# Designing a minibinder against a DUF302 protein

A lysine projects from a helix of the target, a DUF302 domain-containing protein from Pseudomonadota. It offers a partner both a greasy stem and a charged tip, and our 84-residue helical minibinder starts out touching it. Every structure and effect here comes from a prediction model, and no binding has been measured.

Target sequence: MVNGVAKHRSHHPAKETADRLAASVSQHGQTLLARIDHSAAAKKAGLELRPTEVLFFGNPNVGTLLMQQSQEIGLELPLRVLVWEDEQGVAWVAHLDLDWLVSQYGIASAVQPTLDKMSAMLKAVLEEATGEQCL

Starting binder: SPDEREKARIAREIAEAARRSIDEIAKYGPGGDKDAEEVVKYTERFLRKVRSMPLDEAEQSAYQLVGFFQLNIDDAERDARRAQ

Predicted structure:
């Protein structure tokens, strides 16, 4: 883990991983707030980028509980997951480690039950998106 | 001490809120059993530690825990609606 980033391999191609992620977050009480396709943006600019998307999602009830302890953590909310294809054609997902993130704002002890619930949700969503059980 | 009496009062309030939350979750059927188990688990953890906490930590943890209870009620409700 580098700078609080967790990374996992996907069993599915990158586009399918992103589609599955979008469907899964909705099934777990999250709202998909944005889906940014970096490779589509690169193509419009006349540049090449292998498939790369970032999905932003959240639950305002959860986010509010965190921001009640530190409004500044709002810089890192909503949660997001990066999905991409590497040069070998392997798909990956990456996200911030939630325990690490919350510790950076010094609120871990105050929000631990909520954090555990967020972590369980994120694990389930990523496993459904990637087809892997390695989180 | 006044702090110990206040923490005891907070503990009773949290136990009561947990019971009400579990009852609310039960209205959504057996699909909510896992949410109720989460409420019990974290309530028991809080109750074991509250006497050793500074009062303001106990107050903050209690406010967060009530919010956490509501998250579990919401999950039970959502799961029940999806099962329809």
């Amino acid at each position: 883990m580098v700078n609080g980033v967790a990374k996992h391999r996907s069993h599915h191609p990158a586009k399918e991983t992103a589609d599955r992620l979008a469907a899964s977050v909705s099934q777990h009480g999250q709202t998909l707030l944005a889906r940014i396709d970096h490779s589509a943006a690169a193509k419009k600019a006349g540049l090449e980028l292998r498939p790369t998307e970032v999905l932003f999602f959240g639950n305002p009830n959860v986010g509010t509980l965190l921001m009640q302890q530190s409004q500044e953590i709002g810089l890192e909310l909503p949660l997001r997951v990066l999905v991409w294809e590497d040069e070998q054609g392997v798909a990956w997902v990456a996200h911030l480690d939630l325990d690490w993130l919350v510790s950076q704002y010094g609120i871990a002890s105050a929000v631990q039950p909520t954090l555990d619930k967020m972590s369980a949700m994120l694990k389930a969503v990523l496993e459904e998106a990637t087809g892997e059980q390695c989180l | 001490s006044p702090d110990e009496r206040e923490k005891a009062r907070i503990a009773r309030e949290i136990a009561e809120a947990a019971r009400r939350s579990i009852d609310e979750i039960a209205k959504y059927g057996p699909g909510g059993d896992k949410d109720a188990e989460e409420v019990v688990k974290y309530t028991e953890r809080f109750l074991r530690k509250v006497r050793s906490m500074p009062l303001d930590e106990a107050e903050q943890s209690a406010y967060q825990l009530v919010g956490f209870f509501q998250l579990n009620i919401d999950d039970a409700e959502r799961d029940a609606r999806r099962a329809q």

The lysine is target K117, which meets F68, L71, N72 and D75 on the binder's third helix. Binder Y42, on the second helix, lies against nearby target P113 and D116. Each mutant is built on the best design so far, the running best, and compared with it.

## Y42F/F68L

What happens when both aromatic residues are trimmed? Binder Y42 rests on target P113 and D116, hydrogen bonding to the latter, while binder F68 covers P113 and K117.

Result: Predicted affinity falls sharply, and the model cannot place the binder reliably. Losing the hydroxyl, the F68 ring or both could be responsible.

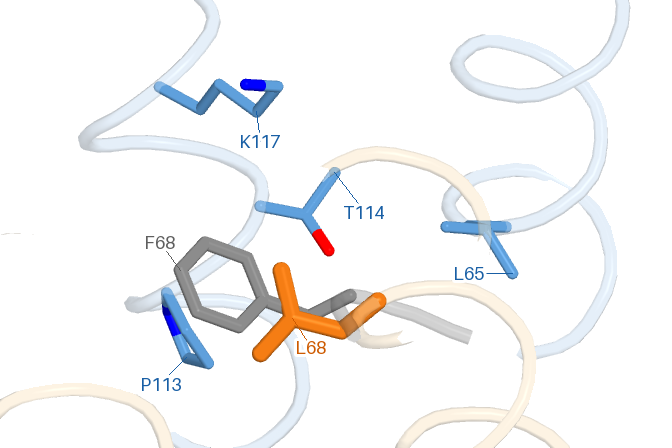
F68L beside target L65, P113, T114 and K117, with the old side chain gray, the new one orange and target residues blue. Only one of the repeated predictions is pictured each time, with dashes for its possible hydrogen bonds; the discussion ignores those that don't recur across predictions.

## F68G

Does binder position 68 need a side chain? Glycine removes the ring that lies across target P113 and K117.

Result: The mutant is predicted to bind much worse and has no dependable docking position. Glycine probably leaves a gap and may also loosen the helix.

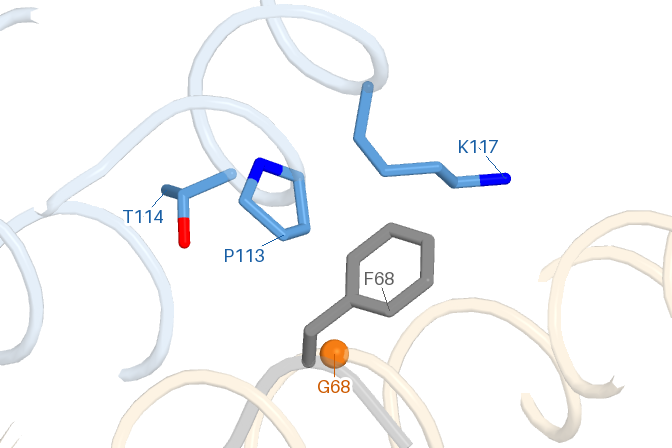
F68G with target P113, T114 and K117.

## Y63K

Can lysine replace Y63, a third-helix binder residue with no consistent target contact?

Result: Predicted affinity is essentially unchanged, so the edit is set aside. K63 only grazes target Q68, suggesting a tolerant edge position.

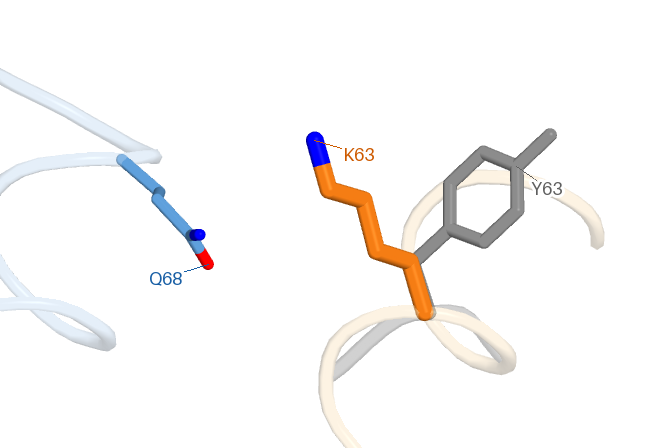
Y63K near target Q68.

## Y42V

Could a small, branched side chain stand in for binder Y42 against target P113 and D116?

Result: The edit is computed to be strongly unfavorable, leaving the binder's placement uncertain. Valine has no hydroxyl for D116 and likely lacks the reach to cover P113.

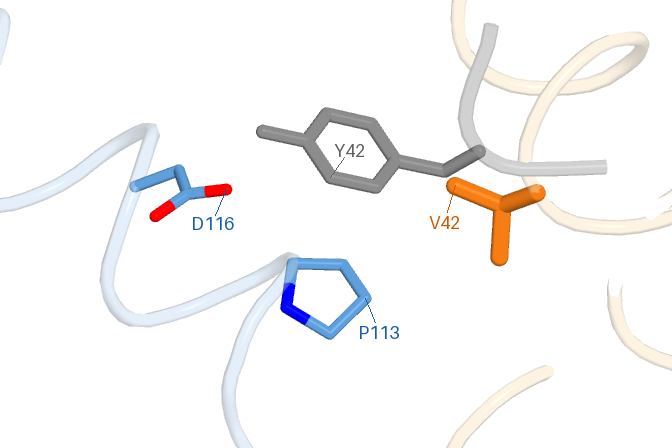
Y42V with target P113 and D116.

## Q60K

What does a positive charge do at binder Q60, a third-helix residue that brushes target Q69?

Result: Predicted affinity holds steady, and the starting design remains the running best. K60 is just as peripheral, and a new contact between binder R78 and target H28 brings no evident gain.

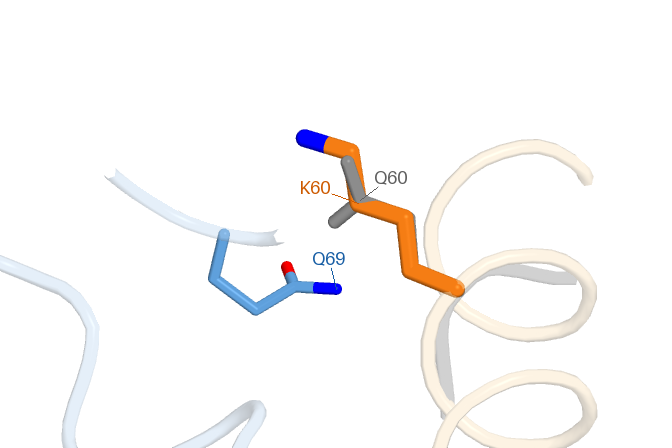
Q60K next to target Q69.

## F68L

Is leucine, with no other edit, enough to replace binder F68 over target P113 and K117?

Result: This edit is predicted to weaken binding greatly, with no trustworthy arrangement of the complex. Since leucine and glycine both fare badly, the patch seems to need a broad, flat ring. F68L alone could also account for the Y42F/F68L outcome.

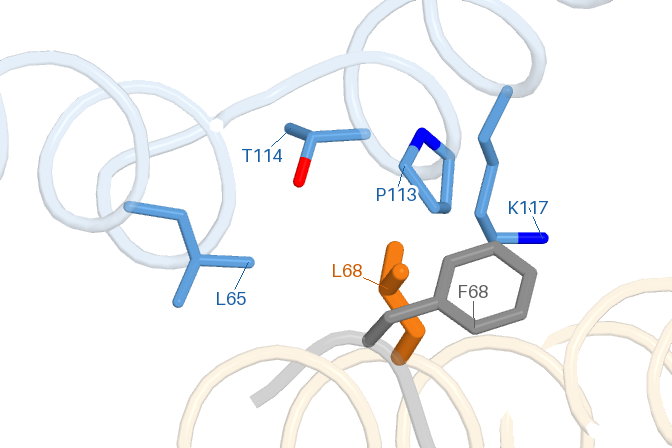
F68L among target L65, P113, T114 and K117.

## D35W

What if binder D35, a second-helix residue in slight contact with target K117, becomes a bulky tryptophan?

Result: Predicted affinity increases, and D35W enters the running best. W35 still only skims K117. Elsewhere, binder Q64 settles against target L65, while binder R78 meets target H28 and hydrogen bonds to the Q27 backbone. The benefit may be indirect, through a small shift in how the binder sits.

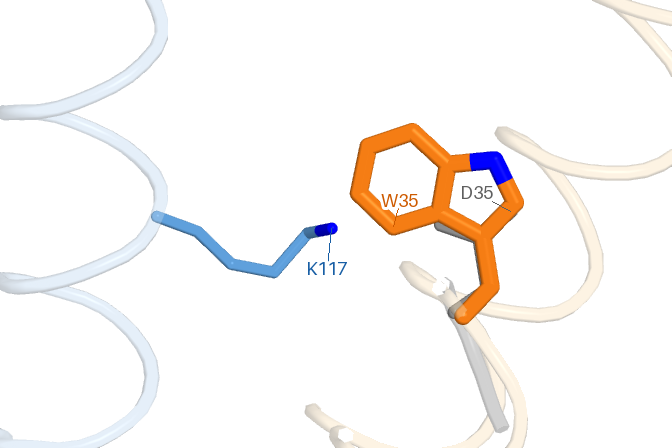
D35W near target K117.

## R45K

Does the type of positive side chain matter at binder R45, on the second helix and just within reach of target D116?

Result: The mutant is predicted to bind about as well, and R45 stays. K45 makes no lasting target contact, so the arginine's light touch probably contributes little here.

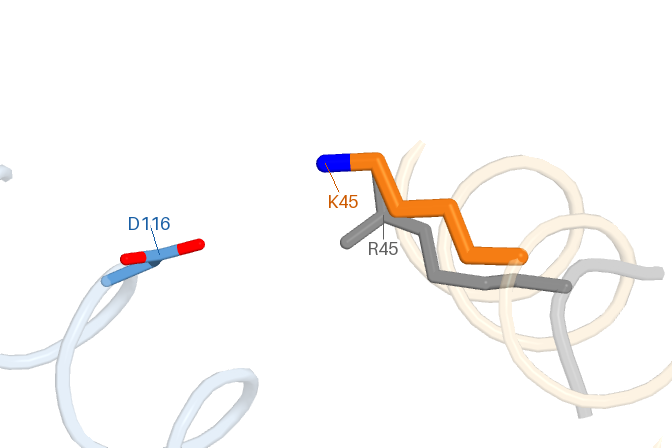
R45K with target D116.

## D75E

Binder D75 forms a salt bridge with target K117. How does a longer acid compare?

Result: Predicted affinity decreases. E75 keeps the bridge and binder R45 gains one to target D116, but binder R78 loses its hydrogen bond to the target Q27 backbone. The extra carbon may nudge the helix out of position, so matching the charge is apparently not enough.

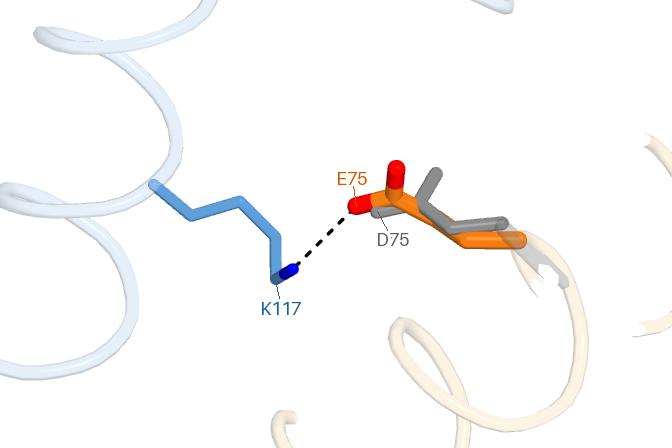
D75E facing target K117.

## L71M/D74F

Can the third helix take more hydrophobic bulk? Binder L71 nestles among target N61, V62, L65 and K117, and binder D74 lightly touches N61.

Result: The pair is computed to be highly unfavorable, and no credible docked structure emerges. Methionine may fit less snugly, or phenylalanine may crowd N61; the two effects cannot be separated.

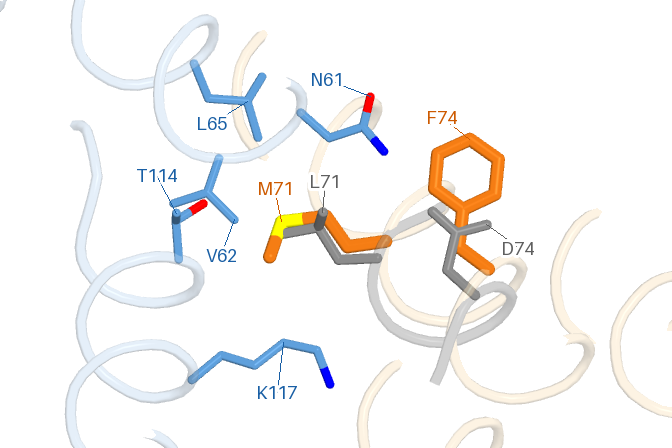
L71M/D74F with target N61, V62, L65, T114 and K117.

## G67F

What does a ring do at G67, a third-helix binder residue that hardly reaches target L65?

Result: Predicted affinity barely moves, and the glycine is retained. F67 lies against target N61, V62 and L65. Binder Q64 trades its bond to the L65 backbone and its Q69 contact for target A110, and binder Y63 leaves target Q68. Gains and losses plausibly cancel.

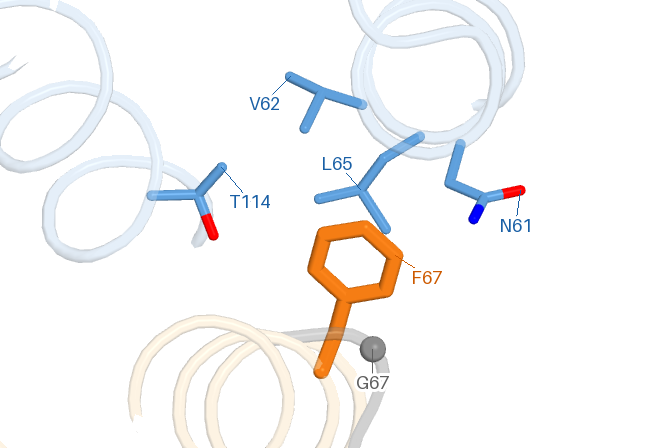
G67F beside target N61, V62, L65 and T114.

## D75Y

Can tyrosine take over from binder D75, the salt-bridge partner of target K117?

Result: Predicted affinity falls steeply, and the model is unsure where the binder belongs. Tyrosine removes the charge and adds bulk. Together with D75E, this suggests a preference for a short acid.

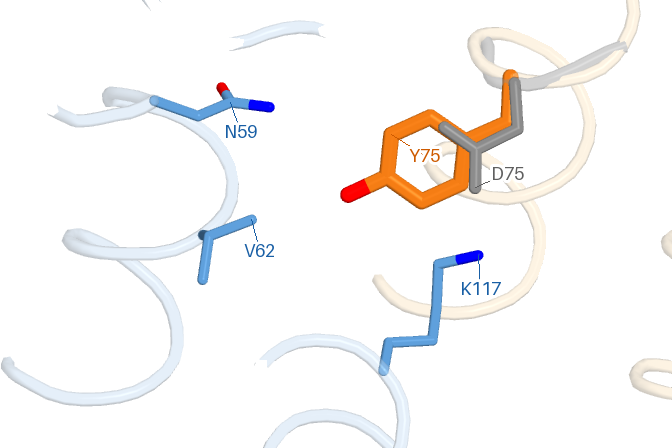
D75Y laid onto the earlier design's pose, with target N59, V62 and K117.

## L71Y/D74S

How does a larger residue at binder 71 fare with a smaller one at 74? L71 contacts target N61, V62, L65 and K117, while D74 is at the fringe of N61.

Result: The mutant is predicted to bind far worse. Y71 keeps V62 and K117 but loses N61 and L65, and S74 has no stable target partner. A poorly fitting ring is a plausible cause, though D74S may contribute.

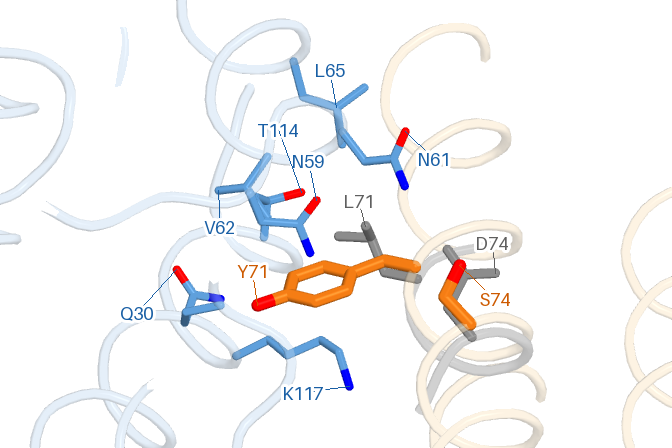
L71Y/D74S with target residues including N61, V62, L65 and K117.

## Y42M/L65K

What do flexible side chains do around target P113? Binder Y42 covers it and bonds to target D116, while the binder's own L65, on the third helix, just reaches the proline.

Result: These edits are predicted to weaken binding severely, and the complex cannot be modelled with confidence. Losing the tyrosine would fit the Y42V outcome, but a new charge beside P113 could also hurt.

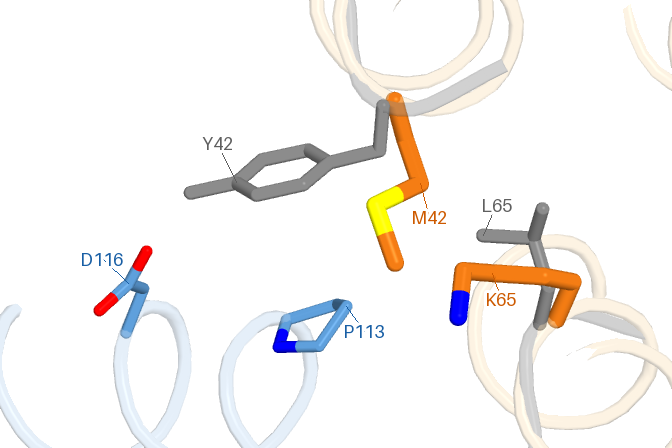
Y42M/L65K laid onto the earlier design's pose, with target P113 and D116.

## Q60L/L71H

What if the edge becomes greasier and the center more polar? Binder Q60 brushes target Q69, and binder L71 sits among target N61, V62, L65 and K117.

Result: Predicted affinity decreases greatly, with no reliable placement. A polar histidine on this largely nonpolar patch is the likelier culprit, though neither edit is tested alone.

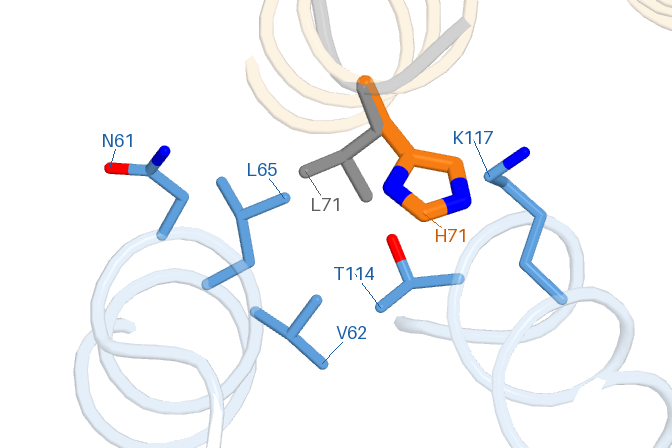
L71H laid onto the earlier design's pose, with target N61, V62, L65, T114 and K117.

## Q64N/R82M

What follows from editing two distant spots on the third helix? Binder Q64 touches target L65 and Q69 and hydrogen bonds to the L65 backbone. Binder R82 rests against target Q27 and bonds to its backbone.

Result: Predicted affinity rises, and both edits join D35W in the running best. N64 switches to target A110 and V111 and hydrogen bonds to T114. M82 only grazes Q27, and binder R78 gives up its Q27 bond and H28 contact. The shorter amide's new partners may outweigh these losses, but neither edit can claim the credit alone.

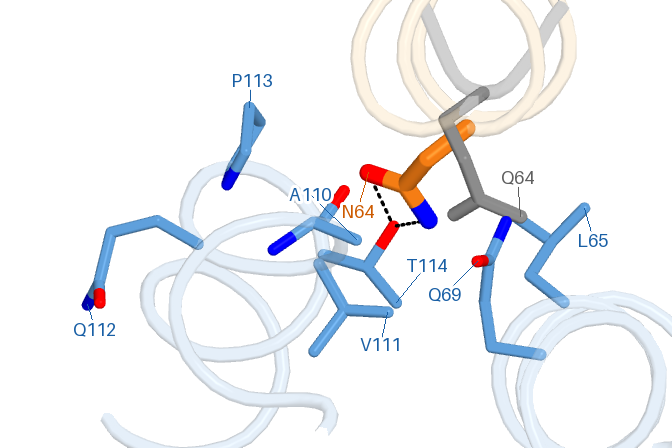
Q64N with target residues including L65, Q69, A110, V111 and T114.

## Q60K

How does lysine behave in this background, where binder Q60 now uses its backbone to hydrogen bond to target Q69?

Result: This time the edit is predicted to strengthen binding, and it is carried forward. K60 keeps the same backbone bond, so the contacts do not explain the gain. An edit that is neutral in one design can evidently matter in another.

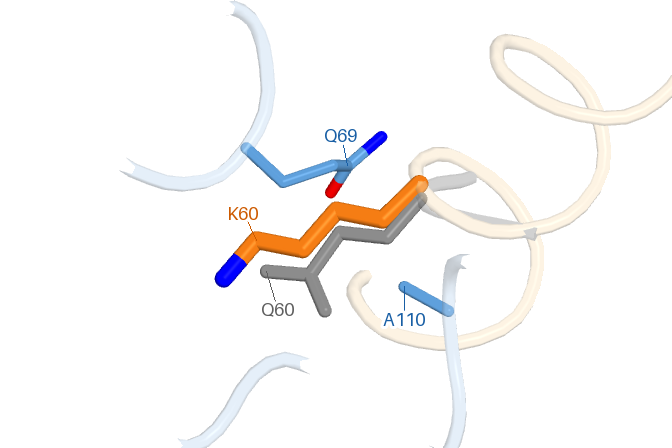
Q60K near target Q69 and A110.

## R5E

Does a charge reversal matter at binder R5, on the first helix and without a regular target contact?

Result: Predicted affinity stays level, and the edit is not kept. E5 also stays clear of the target, the likely reason it has so little effect.

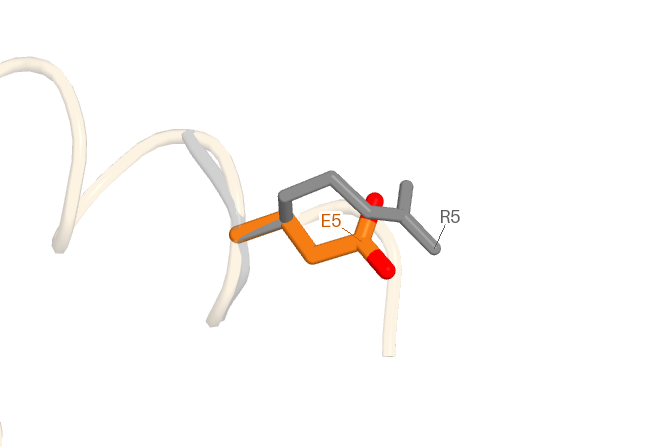
R5E, with no target residue close enough to draw.

## What this target wants

The best design is D35W/Q60K/Q64N/R82M. It is predicted to bind far better than the start, with a confidently modelled interface.

Final binder: SPDEREKARIAREIAEAARRSIDEIAKYGPGGDKWAEEVVKYTERFLRKVRSMPLDEAEKSAYNLVGFFQLNIDDAERDARMAQ

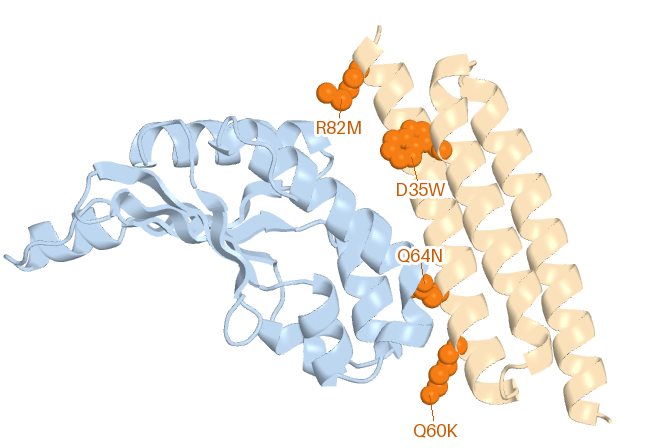
The final complex, with the target pale blue, the binder pale orange and side chains that differ from the start as orange spheres.

The predictions favor a binder that surrounds target K117 and P113. That means phenylalanine at binder 68 over both residues, a short acid at 75 for the lysine's charge, and tyrosine at 42 to cover P113 and bond to D116. Binder N72 also hydrogen bonds to K117, though it is never varied. Leucine appears to suit position 71, against target N61, V62, L65 and K117, with the caveat that its replacements all come paired with other edits.

Around this core, the predictions favor tryptophan at binder 35, asparagine at 64 (facing target A110, V111 and T114) together with methionine at 82, and lysine at 60 in that setting. Binder positions 5, 45, 63 and 67 tolerate the edits tried. The predictions argue against shrinking the aromatics at 42 and 68, lengthening or removing the acid at 75, and probably putting a ring at 71.